# Fitting a minibinder to the sheet of a lipocalin-like protein

A β-sheet rich in threonine and serine is an awkward surface to grip. Its short polar side chains offer little to bury, and the hydrogen bonds they make with water must be repaid when a partner covers them. This site, on a lipocalin-like domain-containing protein from Mucilaginibacter, mixed such residues with scattered aromatic rings and flanking loops. The binder facing it was a 64-residue miniprotein.

Target sequence: MKKLITLMALAVAFCSACKKDKSETASGDNSWTLAGTTYKTAITYKTTTSGGTATILYNFWDATPSATVKVNSLALSFVEAPSASGTYQLVATGQAKTARQFEISAGTTAPLYYAYIGTSVDVQVTVSSGKIKVTLPEVSLKCTTSSPDAKLTGTVQEM

Starting binder: MSEREILEAIRFGNPYKFSPKVLELLRKAVEKSEPGEDAVLYVDDSGFSITMPRKIIEQILAAQ

Predicted starting complex, target first:
Amino acid sequence: MKKLITLMALAVAFCSACKKDKSETASGDNSWTLAGTTYKTAITYKTTTSGGTATILYNFWDATPSATVKVNSLALSFVEAPSASGTYQLVATGQAKTARQFEISAGTTAPLYYAYIGTSVDVQVTVSSGKIKVTLPEVSLKCTTSSPDAKLTGTVQEM
Amino acid sequence: MSEREILEAIRFGNPYKFSPKVLELLRKAVEKSEPGEDAVLYVDDSGFSITMPRKIIEQILAAQ
Repeated sequence: MKKLITLMALAVAFCSACKKDKSETASGDNSWTLAGTTYKTAITYKTTTSGGTATILYNFWDATPSATVKVNSLALSFVEAPSASGTYQLVATGQAKTARQFEISAGTTAPLYYAYIGTSVDVQVTVSSGKIKVTLPEVSLKCTTSSPDAKLTGTVQEM
Repeated sequence: MSEREILEAIRFGNPYKFSPKVLELLRKAVEKSEPGEDAVLYVDDSGFSITMPRKIIEQILAAQ
């Protein structure tokens, strides 16, 4: 009677071992919640500027775009690529000046567009193998149109 | 077209908001780039440049 249960127990142990080996709760998370909706990161990319005021724009999309699939997005704009893990400062759009400051914007398929315009907030940034992971506290973004402000939180990382 | 307009279009990450002028710039950037590498979207006389992965540009163009 219990041979099927034994096989299921082995399958469960296999899956559990993979999860436990990586401590994957925080590292497995790659999503942001904006205005109560959670978007899972599907694509990440960078846009780099050089030769002037340098900027690295880290984009996160929740889907692969197609003729029929629109994306929701989160963008983090740094003065330069983070070189070290530590505390960075989220600042108002247009105000990032140092290597430890960054700005946030977001877009939805509605479409609605948001930017952070509040005061400085400490944010933990992890750099591993040249890739960033950003753990956002809950902050309020201003909608750039007439819609209400929205709460943003989440943990996002480069893929 | 100005570098700010290009960055604003990319900042919101919505491939359906790119103007015909931005889309043409993206097509030309792909044509001048090598597969699997970054493409140059903008460069001026001062040496200011904007780059992004060619693969991302191809996804934007395919979504049109």

Every structure here was computed, and every effect on binding was a prediction from the modelled interface rather than a measurement. Each mutant was built from and compared with the reference, meaning the best design up to that point. Target residues are labelled as such, and all others belong to the binder.

In the starting model, the binder's first helix and the loop after it lay across the sheet. Its second strand paired with the backbone of target T48 and S50, and its third helix covered target Y45, W61 and P65.

## 1. Y16→H + Q59→Y

Y16→H + Q59→Y scored above the starting design and became the reference. In the third helix, glutamine had only grazed target I43, W61, T64 and P65, whereas tyrosine settled against them. In the loop, histidine gave up the old contact with target K70. Better coverage of a largely nonpolar patch by Y59 was a plausible explanation, although neither swap was tested alone.

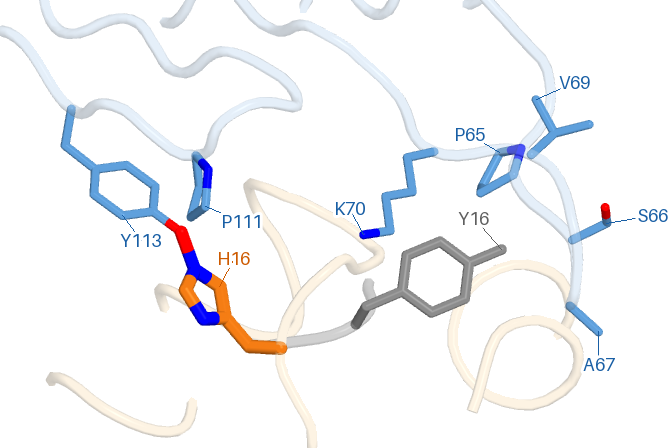
Y16→H, with the old side chain in gray, the new one in orange and target residues, including P65, K70 and Y113, in blue. The close-ups each come from a single predicted structure, whose polar contacts are dashed; some don't hold up in repeat predictions, and the text doesn't count them.

## 2. M52→H

With M52→H, the design scored below the reference. Methionine, in the second strand, had rested on target T47. Histidine hydrogen-bonded to that residue and also reached target Y45, so the contacts alone did not explain the decline. A rigid polar ring may have cost more to remove from water than the new bond returned.

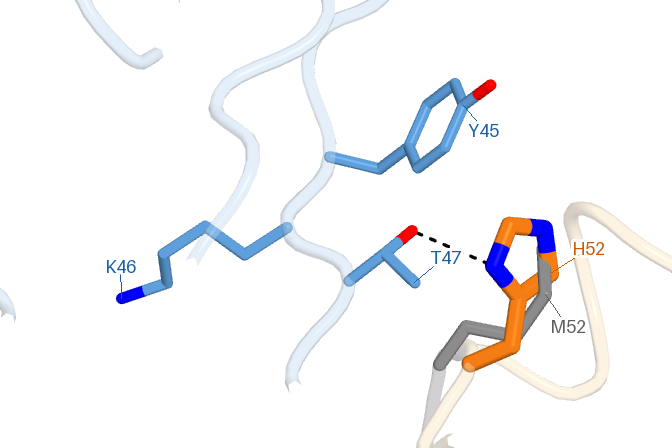
M52→H beside target Y45, K46 and T47.

## 3. H16→W + S49→L

The pair H16→W + S49→L scored far below the reference. Where histidine had lacked a steady partner, tryptophan lay against target K70, V71 and T109. Leucine preserved the strand's backbone pairing with target S50. No lost contact accounted for so large a drop, though either bulky group might have been poorly suited to its rather polar surroundings.

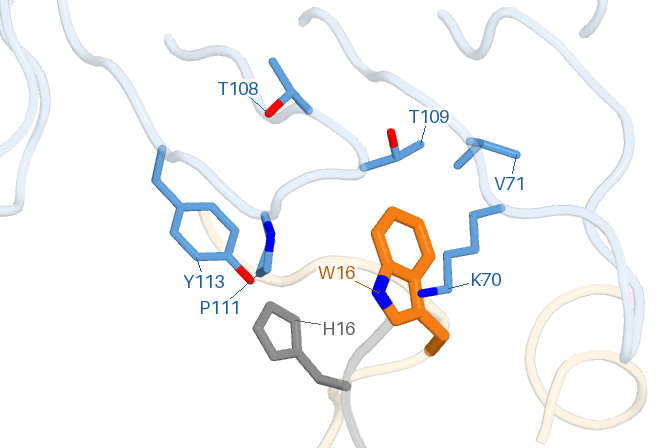
H16→W with target K70, V71, T109 and Y113.

## 4. P15→V

P15→V scored above the reference and was carried forward. The loop proline had merely brushed target K70, while valine nestled against target W61 and P65. Nearby, N14 gained contact with target Y113, L7 met target T49, and the I10 backbone hydrogen-bonded to target N59. Releasing proline's backbone constraint probably let the loop reseat, bringing a small hydrophobic group to the tryptophan ring.

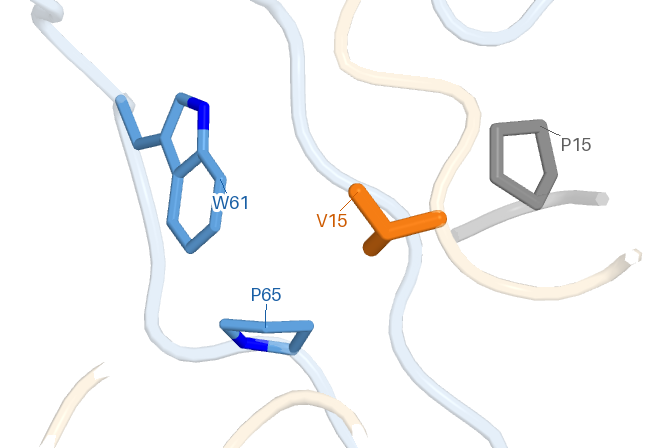
P15→V near target W61 and P65, with the old binder laid onto the new pose.

## 5. R11→N + F12→M + I50→V + Y59→F

Together, R11→N + F12→M + I50→V + Y59→F scored below the reference. N11 still touched target L57 and M12 still met target S105 and Y113, and both added backbone hydrogen bonds to target S73. Position 50 stayed marginal, and F59 kept tyrosine's partners.

The losses lay elsewhere: I10 parted from target Y45 and N59, and V15 from target P65. This suggested a less favorable seating of the first helix and loop, with no single swap identifiable as the cause.

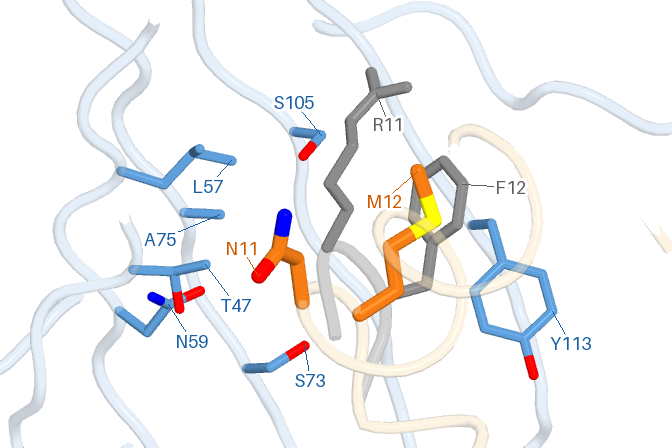
R11→N and F12→M among target L57, N59, S73, S105 and Y113.

## 6. V15→I + K17→N + K55→E + Y59→L

The mutant V15→I + K17→N + K55→E + Y59→L scored about level with the reference and was not kept. Isoleucine reproduced valine's contacts with target W61 and P65. Leucine held target T64 and P65 but fell short of target I43, and positions 17 and 55 had no lasting contacts before or after. In this combination, at least, position 59 did not need an aromatic ring.

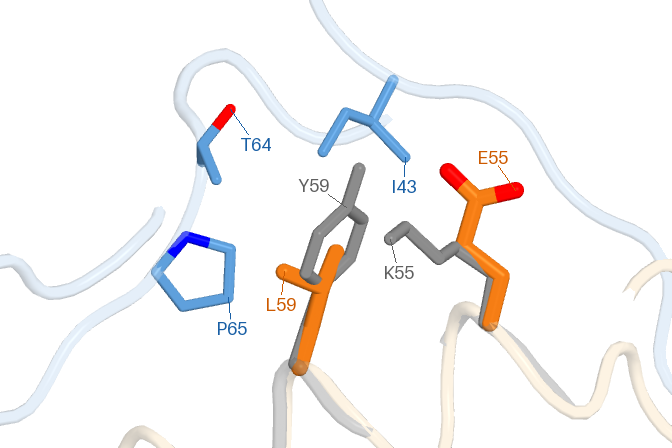
Y59→L and K55→E, shown with target I43, T64 and P65.

## 7. G13→S

On its own, G13→S scored below the reference. Both glycine and serine only skimmed the surface around target W61 and V71. V15 gained contact with target Y113, but N14 lost its hydrogen bond there, and I10 let go of target Y45 and N59. The loop may have relied on glycine's small size or its freedom to adopt unusual backbone angles.

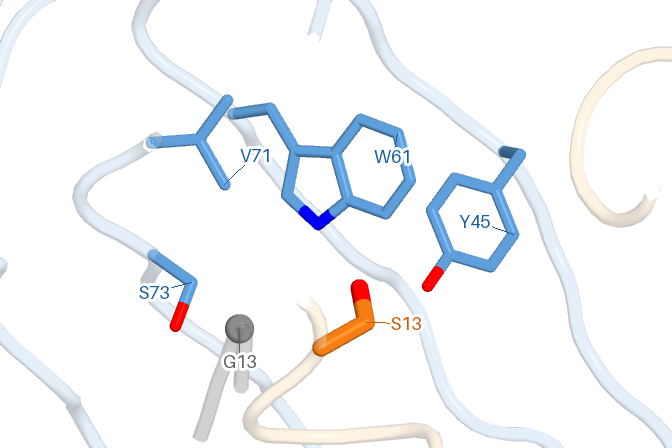
G13→S near target Y45, W61, V71 and S73.

## 8. P53→V + I60→D

After P53→V + I60→D, the design scored far below the reference. Proline had lain against target Y45 and isoleucine against target W61. Neither replacement held a steady contact, and the binder shifted on the target. Aspartate is costly to bury against an aromatic face, and valine lacks proline's rigid ring, so either swap or both could have loosened this hydrophobic patch.

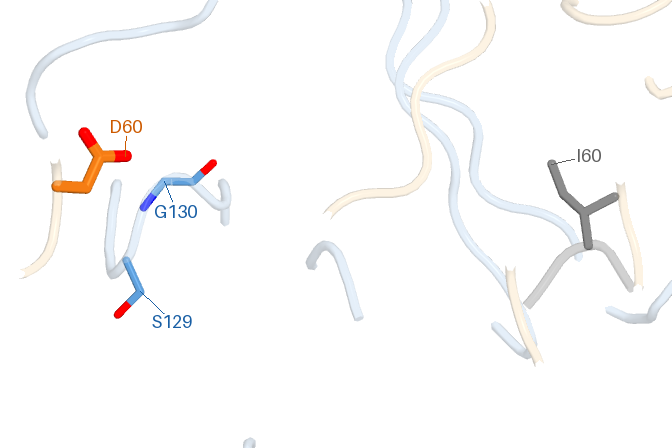
I60→D with target S129 and G130, the old binder superimposed on the new pose.

## 9. S2→V + R11→K + F48→Y + K55→E

Combining S2→V + R11→K + F48→Y + K55→E gave a design that scored above the reference and replaced it. Positions 2 and 55 remained without steady partners. Lysine only brushed target L57, on which arginine had rested, and Y48 kept target T49 while losing target G51.

Elsewhere, I10 reached target L57 and S49 added a hydrogen bond to target S50, while contacts with target I43, P65 and S66 were lost by Y59, V15 and H16, respectively. This mixed exchange offered no clear cause for the gain.

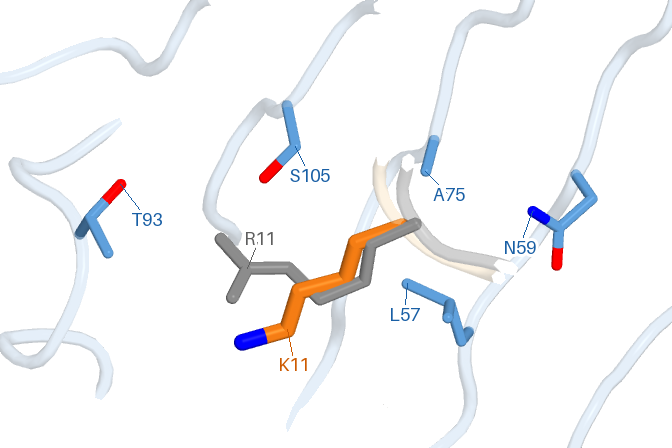
R11→K beside target L57, N59, A75 and S105.

## 10. L7→F

The swap L7→F scored below the reference. Leucine, in the first helix, had touched target T49, and phenylalanine spread onto target T47 and T55 as well. Meanwhile, S49 lost its added hydrogen bond to target S50. The larger ring may have disturbed the neighboring strand while gaining little from the threonines.

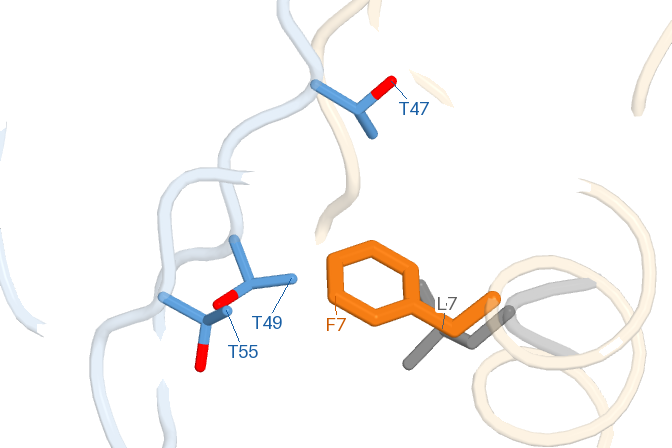
L7→F against target T47, T49 and T55.

## 11. I10→A + S49→T + I60→W + A63→I

I10→A + S49→T + I60→W + A63→I came in below the reference. Alanine retained the backbone hydrogen bond to target N59 but could not bridge target Y45 and L57 as isoleucine had. The other swapped positions kept their partners, although L7 left target T49 and V15 left target W61. Lost hydrophobic coverage at position 10 was a reasonable suspect, but it was not isolated.

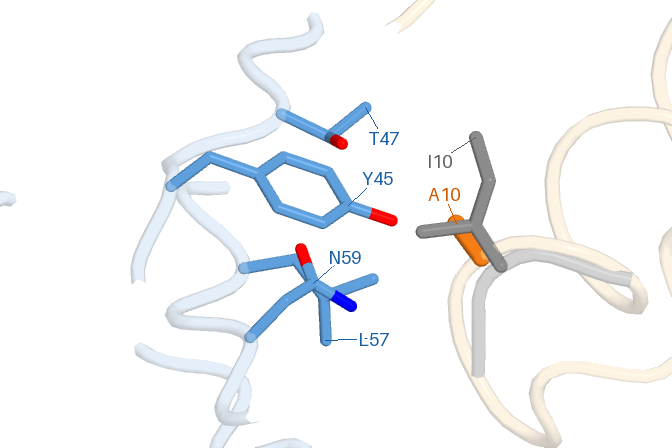
I10→A with target Y45, T47, L57 and N59.

## 12. K11→R

The reversion K11→R scored roughly even with the reference, so lysine stayed. Arginine leaned on target S105 and made a backbone hydrogen bond to it, where lysine had made only glancing contact. Either long cationic side chain seemed acceptable, which suggested that the gain in mutant 9 owed more to its other swaps.

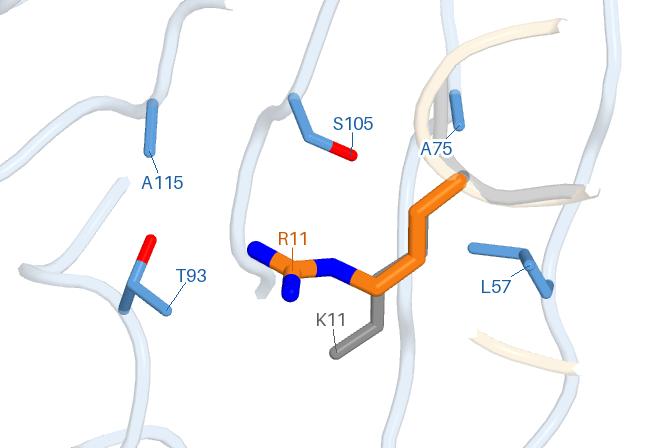
K11→R near target L57, A75 and S105.

## 13. A63→K

With A63→K, the binder scored below the reference. Alanine, at the end of the third helix, had sat against target P65 and S66. Lysine hydrogen-bonded to the backbone of target S66 and V69 but left the proline, and S49 lost its added bond to target S50. Polar bonds from a flexible, probably exposed side chain seemed a poor trade for that nonpolar contact.

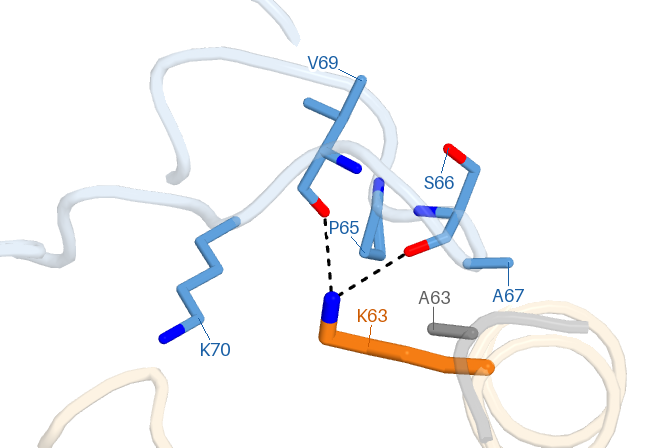
A63→K alongside target P65, S66, V69 and K70.

## 14. I56→Y

The I56→Y mutant scored below the reference. From the third helix, isoleucine had spanned target Y45 and W61. Tyrosine met target I43 and Y45 instead, leaving the tryptophan, and I10 lost touch with target L57. A compact branched side chain apparently fitted between the target's aromatic rings better than a long, flat one.

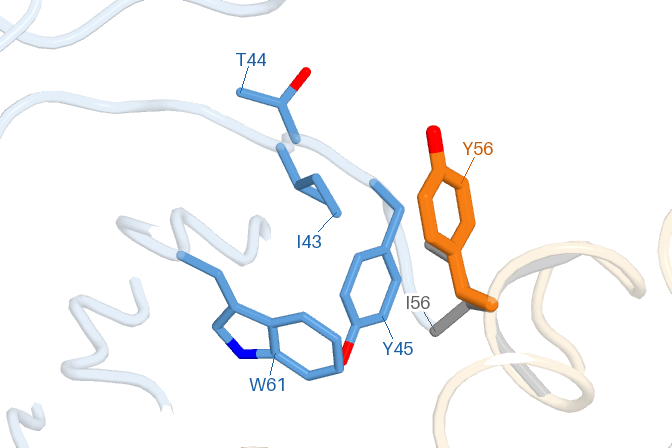
I56→Y among target I43, Y45 and W61.

## 15. F12→H + V15→Y + S49→A + I50→A

Taken together, F12→H + V15→Y + S49→A + I50→A scored far below the reference. Histidine kept target Y113 and gained a backbone hydrogen bond to target S73, but no longer covered target S105. Tyrosine extended beyond target W61 to target P65 and V71.

In the strand, A49 remained paired with target S50 despite losing its hydroxyl, A50 stayed peripheral, and M52 left target T47. A more polar ring, a crowded loop or weaker support for the strand could each have contributed.

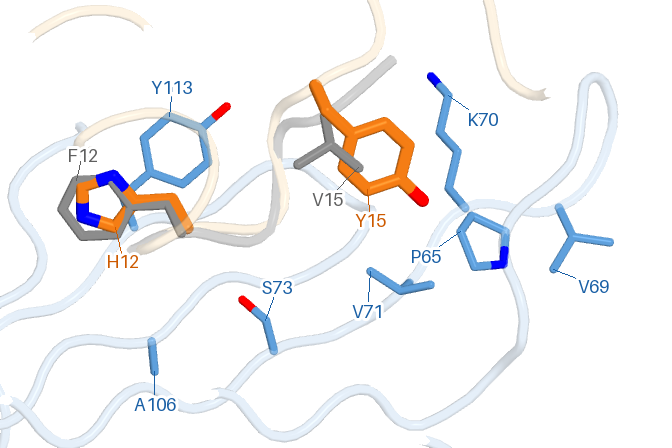
F12→H and V15→Y with target P65, V71, S73 and Y113.

## 16. T51→K + A63→M

T51→K + A63→M scored on a par with the reference and was not adopted. Lysine preserved the backbone pairing with target T48 and also lay against that residue. Methionine retained target P65 and S66 and reached target K70. Its tolerance here suggested that size alone had not been lysine's problem at position 63.

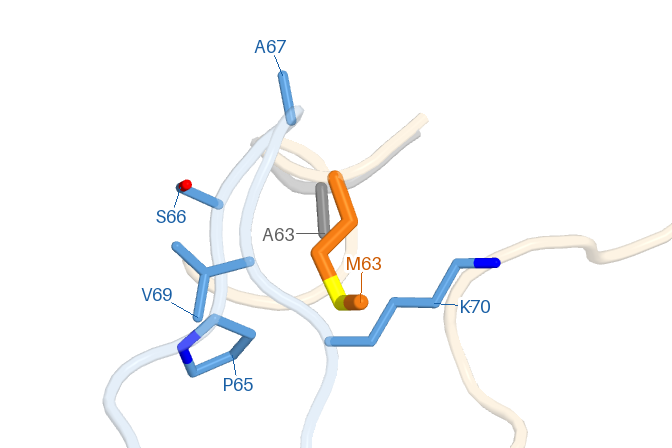
A63→M beside target P65, S66 and K70.

## The final design and what the target favored

Mutant 9 was the best design overall. It scored far above the start and had a confidently predicted interface, carrying S2→V + R11→K + P15→V + Y16→H + F48→Y + K55→E + Q59→Y.

Final binder: MVEREILEAIKFGNVHKFSPKVLELLRKAVEKSEPGEDAVLYVDDSGYSITMPREIIEYILAAQ

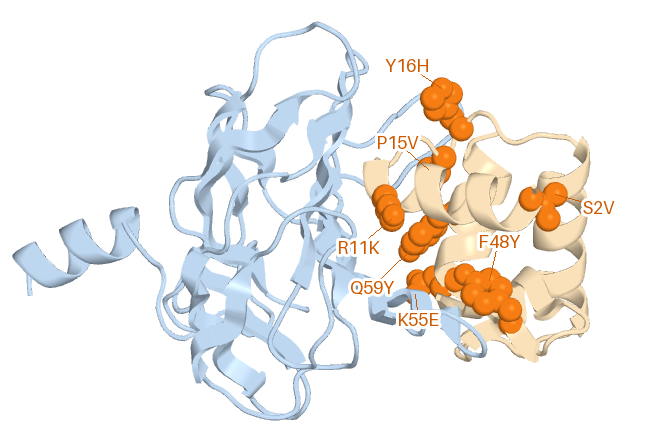
The final complex, with the target in pale blue, the binder in pale orange and side chains that differ from the start as orange spheres.

The predictions favored compact hydrophobic side chains around target Y45 and W61, supplied by I10, V15, P53, I56 and I60. The evidence was cleanest at position 15, where valine outscored proline, and at 56, where isoleucine outscored tyrosine. Beside this patch, the target loop around P65 suited tyrosine or leucine at 59 and alanine or methionine at 63. F12 and N14 engaged target Y113, with glycine preferred to serine between them, and position 11 accepted lysine or arginine.

Along the threonine-rich target strand, the favored design paired its backbone through S49 and T51, flanked by L7, Y48 and M52. Every mutant that replaced S49 scored lower, though each also carried other swaps.

The predictions argued against larger rings at 7 and 56, histidine at 52 and lysine at 63. Less directly, they also argued against trimming I10 or placing a charge at 60. Extra contacts often accompanied a poorer result, so the better guide to predicted binding was whether a side chain fitted without disturbing the hydrophobic patch, the loop or the paired strand.